# A minibinder against a secreted Nocardia protein

The surface covered by the binder, on a secreted protein from Nocardia (possibly a single domain of it), comprised the C-terminal strand and several neighbouring loops. It mixed aromatic rings, prolines and cysteines with scattered charges. The starting design, an 88-residue minibinder, met it mainly through helices 3 and 4.

Target sequence: MAFGVATTVASAPMAVAAIDPVVTNCATYPYEKVVRPDRLLLACGDAGLWVKDITWTSWGPDTAEGEGTQLRKTCRPDCATGGVASGPTHITLRKVVQPENRYTEAAITDLNGKAETWPL

Starting design: SKLKEVVEVLKEVGFSDKTIKKVIKKLKENEESEATRHFYNDVKQVKIRFEQMSEEERKNSKAMRKEIRSFFREFIEFNFGIEDDDSQ

Predicted starting complex, target first:
């Protein structure tokens, strides 16, 4: 029934839709598979590297691009008492694998501007 | 090579040879499982974390190694049914 509803022709493509890939976030256990998370843990065993407050500018069938804040545990003087270093970073997700339709690699820039890659 | 990385990382964080052998057996028995894929991925992430540390940071990493061991202990109990012996 079209009456009373502002029905628009969906601009969604008529092709077999490129279903959004997922990314595994190991911040919870068991791991969650999510789309466009606002935070992502990259160093799962010690929770030592997060990217938080992520704004995604794209989330495509092959890659995703976003901006966020990296948070790195330091281990000086030791990992229990070390601080957290933070700063902006660009994050790219890539290397989608099938059939899971899942990004398997993250690339960020570290606090010194050096490229880093992390398996997902 | 993935199994070599597993042995390396689990030894680094203090698992016994007995427990490591059980983990290797489960990984081989469940080669295609999602849990096995996650485990290898987590091992590689830990290896990357260690590689990023300075020599001074690695010397002062006892608390971090304990946290990582706790993470893997929970993983192997939940996913592989392995009860870690108290080797450390």
């Amino acid at each position: 029934m079209a009456f009373g509803v502002a029905t628009t022709v969906a601009s969604a493509p008529m092709a077999v839709a490129a279903i959004d890939p997922v990314v595994t976030n190991c911040a919870t256990y068991p791991y969650e598979k999510v789309v466009r998370p606002d935070r992502l843990l990259l160093a799962c065993g010690d929770a030592g590297l997060w990217v938080k407050d992520i704004t995604w500018t794209s989330w495509g069938p092959d890659t995703a691009e976003g901006e966020g804040t990296q948070l790195r545990k330091t281990c000086r003087p030791d990992c229990a008492t070390g601080g957290v270093a933070s700063g902006p970073t660009h994050i790219t997700l890539r290397k989608v694998v099938q059939p899971e339709n899942r990004y398997t690699e993250a690339a960020i820039t570290d606090l010194n501007g050096k490229a880093e890659t992390w398996p997902l | 090579s993935k199994l070599k990385e597993v042995v390396e990382v689990l030894k680094e964080v203090g698992f016994s040879d007995k427990t490591i052998k059980k983990v290797i057996k489960k990984l081989k028995e469940n080669e295609e499982s999602e849990a096995t894929r996650h485990f290898y991925n987590d091992v590689k992430q830990v290896k990357i974390r260690f590689e990023q540390m300075s020599e001074e940071e690695r010397k002062n990493s006892k608390a971090m190694r304990k946290e990582i061991r706790s993470f893997f202990r929970e993983f192997i109990e939940f996913n592989f049914g392995i009860e870690d012996d108290d080797s450390q």

All structures and outcomes described here were computed, and none was checked by experiment. Each trial was built on, and compared with, the best design up to that point, called the current lead.

## Helix 3, helix 4 and the loop between them

In trial 1, Ile48Gln in helix 3 was predicted to come out far behind the starting design. The binder's Ile48 had packed against Trp118 and Pro119 of the target, and with glutamine no reliable pose emerged. These rings offer a largely nonpolar surface, which probably suited a branched hydrocarbon better than an amide that needs hydrogen-bonding partners.

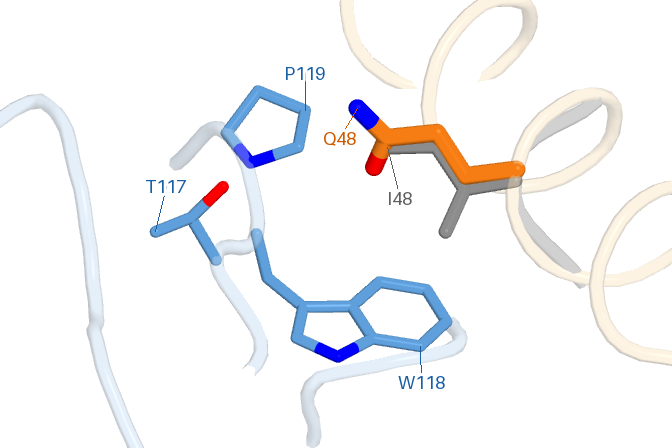
Ile48Gln overlaid on the earlier pose near Trp118 and Pro119, with the old side chain in gray, the new one in orange and target residues in blue. Only one of the repeated predictions is pictured each time, with dashes for its possible hydrogen bonds; the description keeps to bonds found in a majority of the models.

When Asn60Tyr was introduced into helix 4 in trial 2, predicted binding declined sharply. Asn60 had rested against the target's Asp78, whereas the tyrosine variant could not be placed with confidence. A large ring may have been hard to fit so close to this loop.

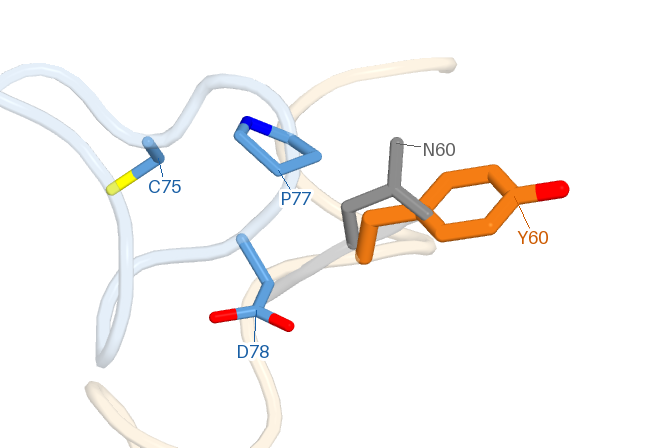
Asn60Tyr overlaid on the earlier pose near the target's Cys75, Pro77 and Asp78.

In silico, Met53Leu (trial 3) raised affinity for the target, and this variant became the current lead. Both side chains packed against the target's Cys75 from the loop joining helices 3 and 4. Leucine is less flexible than methionine and may have made that nonpolar contact at a lower entropic cost. The binder's Arg37 also ceased to lie close to the like-charged target residue Lys33, although the contacts did not establish which change mattered.

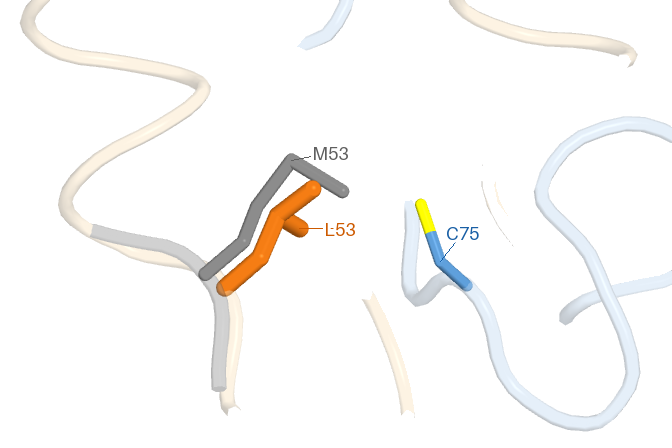
Met53Leu beside the target's Cys75.

Following Ile48Gln, repeated in trial 4 with Leu53 present, predicted binding was greatly reduced. Again no dependable pose replaced the one in which isoleucine covered the target's Trp118 and Pro119, supporting a need for nonpolar packing there.

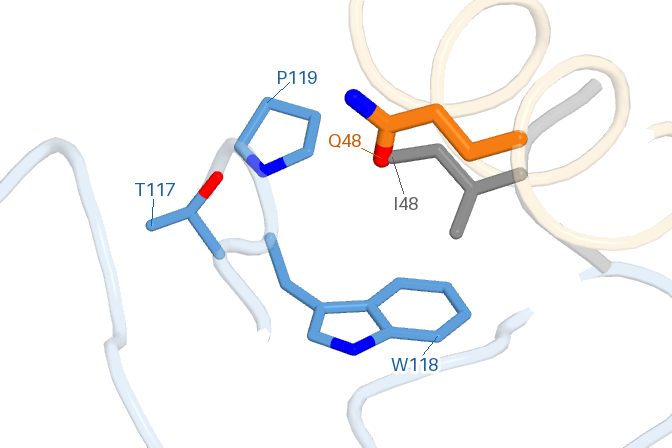
Ile48Gln overlaid on the earlier pose near the target's Thr117, Trp118 and Pro119.

Trial 5 evaluated Asp42Ala, Ile48Lys, Glu67Thr and Ile68Thr together, and the set badly hurt predicted binding. In the current lead, Asp42 had hydrogen-bonded to the target's Tyr31, Ile48 had covered its Trp118 and Pro119, Glu67 had formed a salt bridge with its Lys73, and Ile68 had packed on its Gly45 and Asp46. The variant had no trustworthy pose. A charge at position 48 was a plausible liability, given the glutamine results, but no single mutation could be blamed.

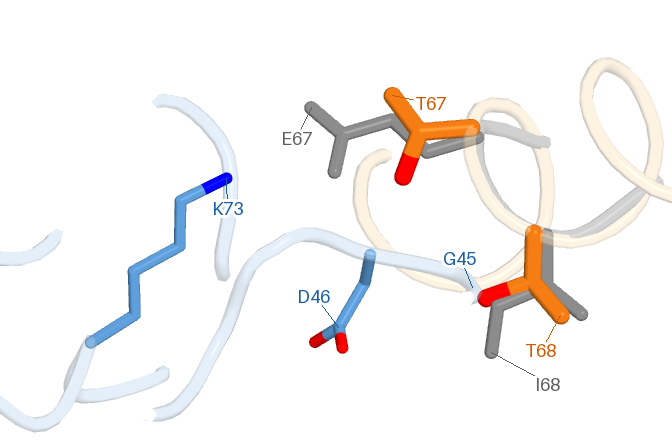
Glu67Thr and Ile68Thr overlaid on the earlier pose near the target's Gly45, Asp46 and Lys73.

## Helix 3 beside Tyr31 and the target's C terminus

The computed verdict on Asp42Gln, in trial 6, was much weaker binding. The binder's aspartate had both packed against the target's Tyr31 and hydrogen-bonded to it, while glutamine left the pose uncertain. A short carboxylate is a good acceptor for a tyrosine hydroxyl, and the longer, neutral amide may have lacked the required geometry or charge.

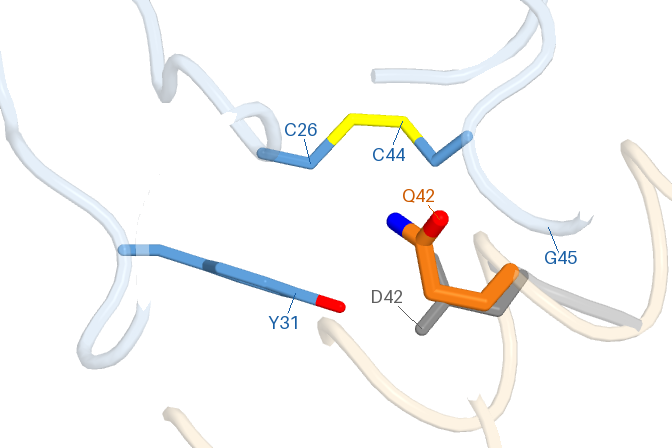
Asp42Gln near the target's Cys26, Tyr31, Cys44 and Gly45.

In trial 7, Lys44Arg was predicted to fall well behind the current lead, despite preserving the charge. Lys44 had lain against the target's Pro119, but arginine made no consistent contact. The binder's Asn41, Asp42 and Arg49 also lost packing against the target's Leu120, Tyr31 and Ala43, respectively. The broader guanidinium group may therefore have disturbed the seating of helix 3 as a whole.

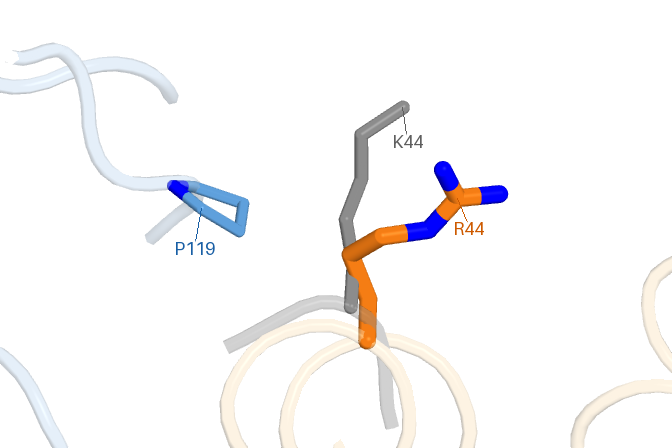
Lys44Arg near the target's Pro119.

When Asn41Phe was introduced in trial 8, modelled binding dropped steeply. Asn41 had packed on the target's terminal Leu120 and hydrogen-bonded to its backbone, and the variant gave no credible complex. Phenylalanine cannot form that bond, and its rigid ring may also have fitted poorly.

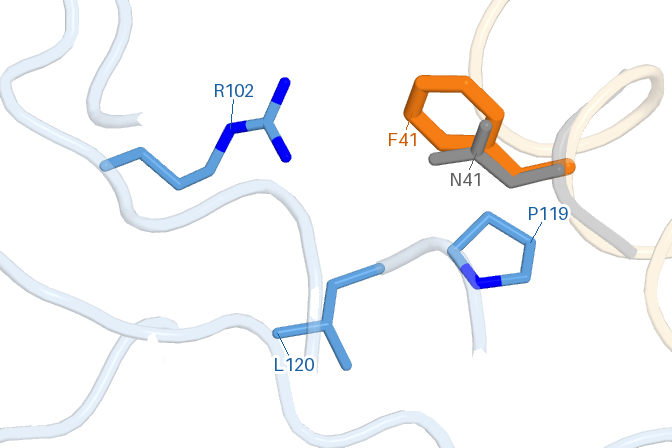
Asn41Phe near the target's Arg102, Pro119 and Leu120.

## Around the target's Asp46 and Tyr29

In silico, Glu67Gly in helix 4 (trial 9) lowered affinity substantially. The salt bridge from Glu67 to the target's Lys73 disappeared, and glycine only grazed the target's Gly45. The binder's Arg49 gained a hydrogen bond to the Lys73 backbone but lost its packing on the target's Trp118. Glycine tends to destabilize helices, so the cost could have come from a looser helix as well as from the missing side chain.

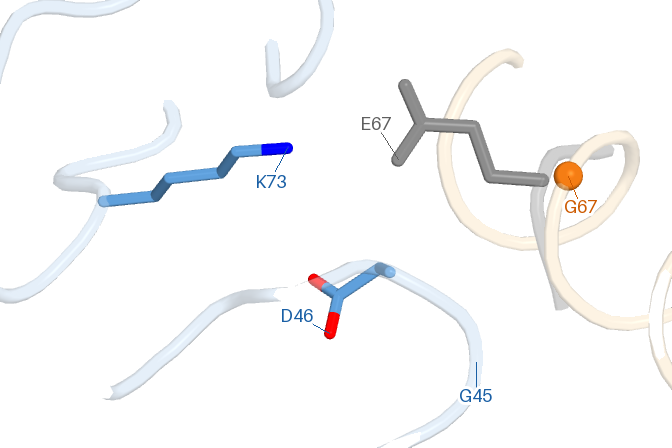
Glu67Gly near the target's Gly45, Asp46 and Lys73.

Following Arg49Ala in helix 3 (trial 10), predicted binding was severely reduced. Arg49 had formed a salt bridge with the target's Asp46 while packing against its Ala43, Gly48 and Trp118. With alanine, no convincing pose was found, probably because a methyl group offered neither the reach nor the charge.

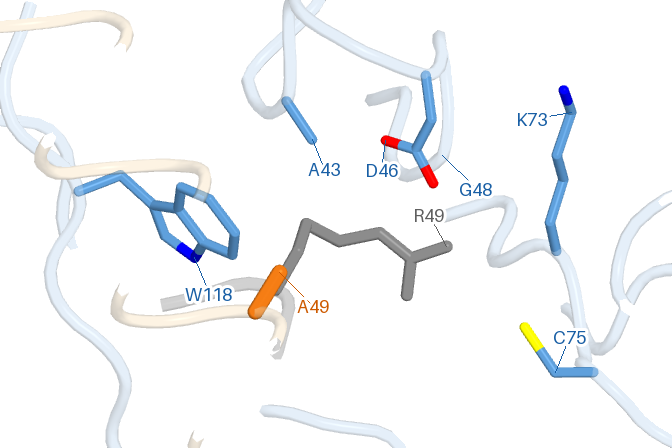
Arg49Ala overlaid on the earlier pose near the target's Ala43, Asp46, Gly48 and Trp118.

Trial 11 evaluated Asn41Ile, Arg49His, Glu57Gln and Phe78Val, which jointly did great harm to predicted binding. The mutations removed the side chain that bonded to the target's Leu120 backbone, the charges that paired with its Asp46 and Arg76, and a ring that brushed its Tyr29. No pose could be assigned with confidence. Positions 41 and 49 had already proved sensitive, but this trial could not separate the individual effects.

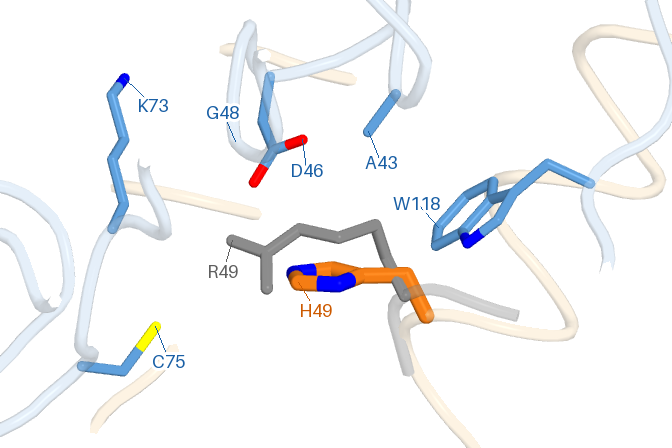
Arg49His overlaid on the earlier pose near the target's Ala43, Asp46, Gly48 and Trp118.

The computed verdict on Phe78Lys, in trial 12, was improved binding, and the mutation joined Leu53 in the current lead. Phenylalanine at this helix 4 position had made only marginal contact with the target's Tyr29, whereas lysine packed against it. Lysine's flexible methylene chain can lie along an aromatic ring while its charged tip stays solvated, which may have suited this edge of the interface. The gain came even though the binder's His38 lost contact with the target's Thr24 and Arg37 again approached the target's Lys33.

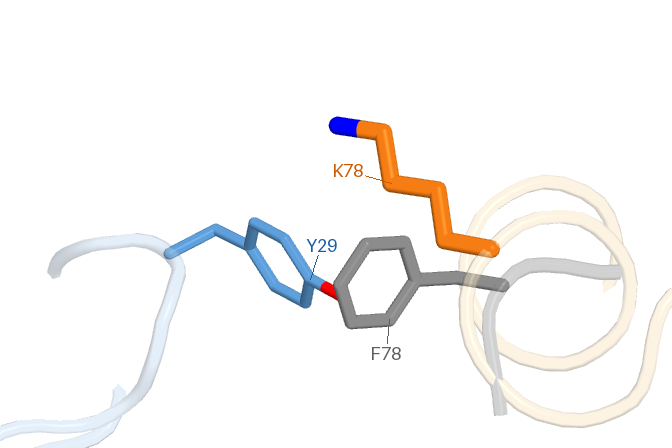
Phe78Lys beside the target's Tyr29.

## Across both interface helices

In trial 13, Asn41Arg was predicted to come out about level with the current lead and was not retained. Like asparagine, arginine packed on the target's Pro119 and Leu120 and hydrogen-bonded to the Leu120 backbone. Taken with the phenylalanine result, this suggested that hydrogen bonding mattered more than small size here.

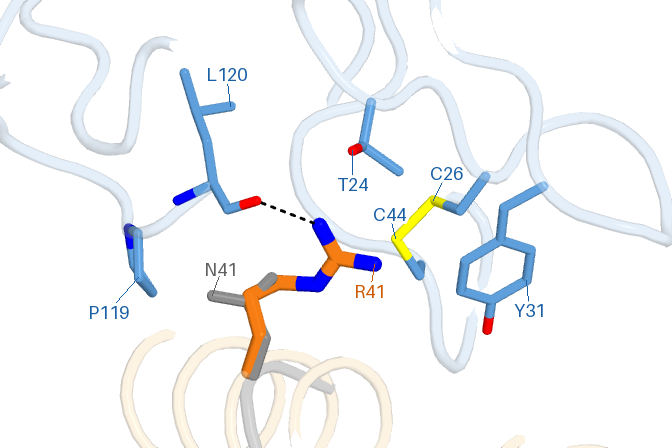
Asn41Arg near the target's Tyr31, Cys44, Pro119 and Leu120.

When Glu67Thr was introduced alone in trial 14, predicted binding held roughly steady, and the current lead was kept. Threonine gave up the salt bridge to the target's Lys73 but preserved packing on its Asp46. Nearby, the binder's Arg49 traded packing on the target's Ala43 and Trp118 for packing on Asp46. The Lys73 salt bridge thus appeared dispensable, and the earlier cost of glycine more likely reflected backbone flexibility or the absence of any side chain.

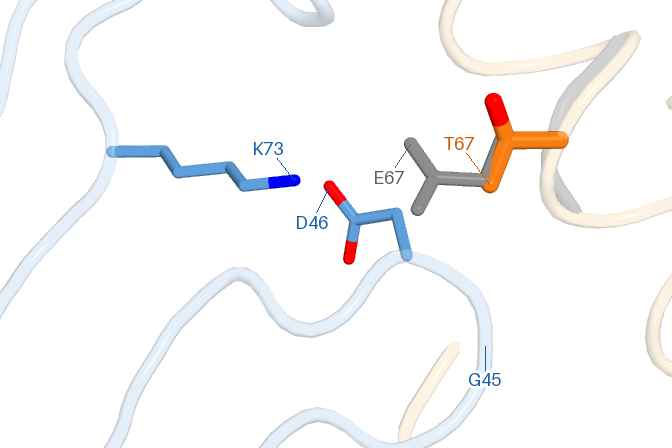
Glu67Thr near the target's Gly45, Asp46 and Lys73.

In silico, the combination of Arg37Trp, Lys44Trp, Met64Gly and Phe71Met (trial 15) lowered affinity greatly. Arg37 had packed on the target's Arg102, close to both that positive charge and Lys33. Lys44 had packed on the target's Pro119, Met64 on its Asp46 and Cys79, and Phe71 on its Cys44 and Gly45. The variant lacked a reliable pose. Added bulk on helix 3 and lost packing on helix 4 were both plausible causes, and any benefit from easing the repulsion was hidden.

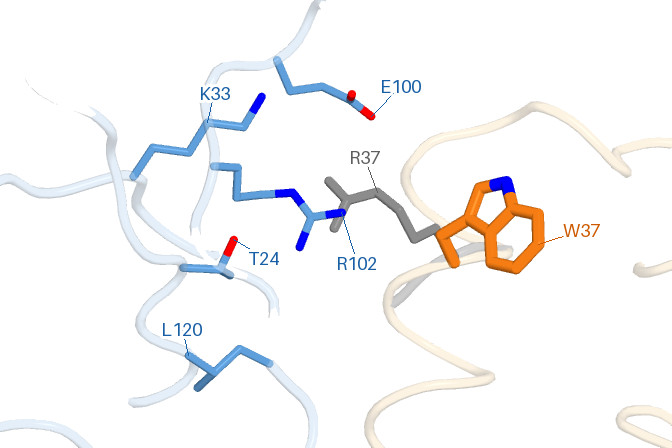
Arg37Trp overlaid on the earlier pose near the target's Lys33, Glu100 and Arg102.

Following Val46Ser, Ala63Ser, Glu67Thr and Glu74Phe in trial 16, predicted binding was enhanced, and all four were carried forward. Where Ala63 had only packed on the target's Ala80, serine added hydrogen bonding to the backbone of Cys79 and Ala80. Phe74 packed against the target's Tyr29, whereas glutamate had made no stable contact. Thr67 again kept the packing on the target's Asp46 without the salt bridge, and the binder's position 46 only skimmed the target's Gly45 as either valine or serine.

Elsewhere, the binder's Arg49 gained a hydrogen bond to the target's Lys73 backbone, and its Glu34 came near the like-charged target residue Glu100. Since Glu67Thr alone had been neutral, the new contacts of Ser63 and Phe74 were the likeliest sources of the gain, but neither was tested in isolation.

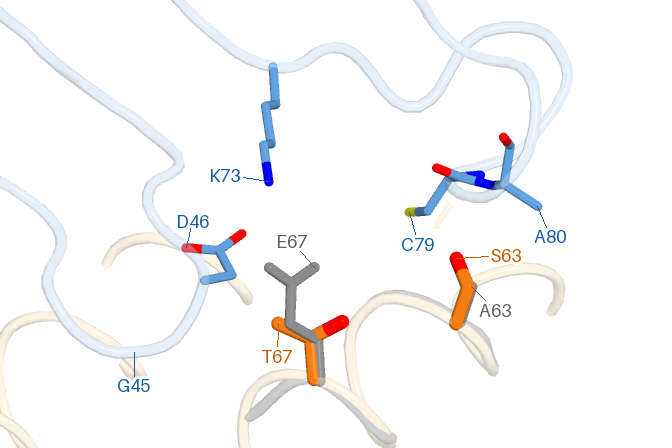
Ala63Ser and Glu67Thr near the target's Asp46, Lys73, Cys79 and Ala80.

## The complete interface

The best design came from trial 16 and carried Val46Ser, Met53Leu, Ala63Ser, Glu67Thr, Glu74Phe and Phe78Lys. It was predicted to bind far better than the starting design, with a confidently modelled interface.

Final design: SKLKEVVEVLKEVGFSDKTIKKVIKKLKENEESEATRHFYNDVKQSKIRFEQLSEEERKNSKSMRKTIRSFFRFFIEKNFGIEDDDSQ

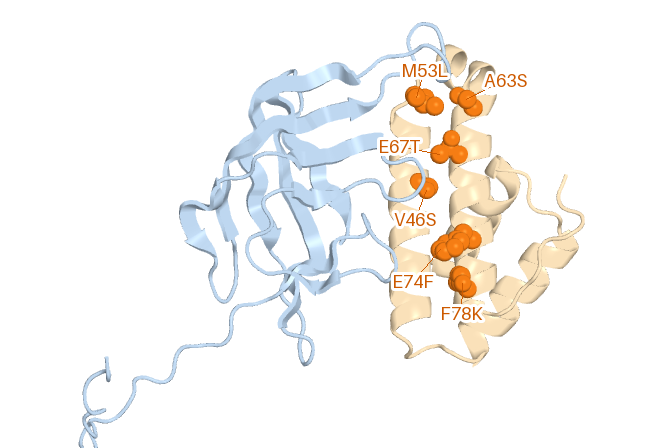
The final complex, with the target in pale blue, the binder in pale orange and side chains that differ from the start as orange spheres.

The predictions favored conserving the binding face of helix 3: nonpolar Ile48 on the target's Trp118, Lys44 on its Pro119, Asp42 bonded to its Tyr31, Arg49 paired with its Asp46, and asparagine or arginine at position 41 to reach its Leu120 backbone. Gln45, which hydrogen-bonded to the target backbone, and Gln52, which bonded to its Glu116, were never varied.

The predicted gains lay mainly around that face, with leucine at position 53 against the target's Cys75 and lysine at 78 against its Tyr29. Serine at 63 for backbone hydrogen bonding and phenylalanine at 74 for aromatic packing were favored only as part of a set, while position 67 accepted glutamate or threonine. The predictions argued against a polar residue at 48, large rings at 41 or 60, alanine at 49 and glycine at 67, and even against the seemingly mild Asp42Gln and Lys44Arg.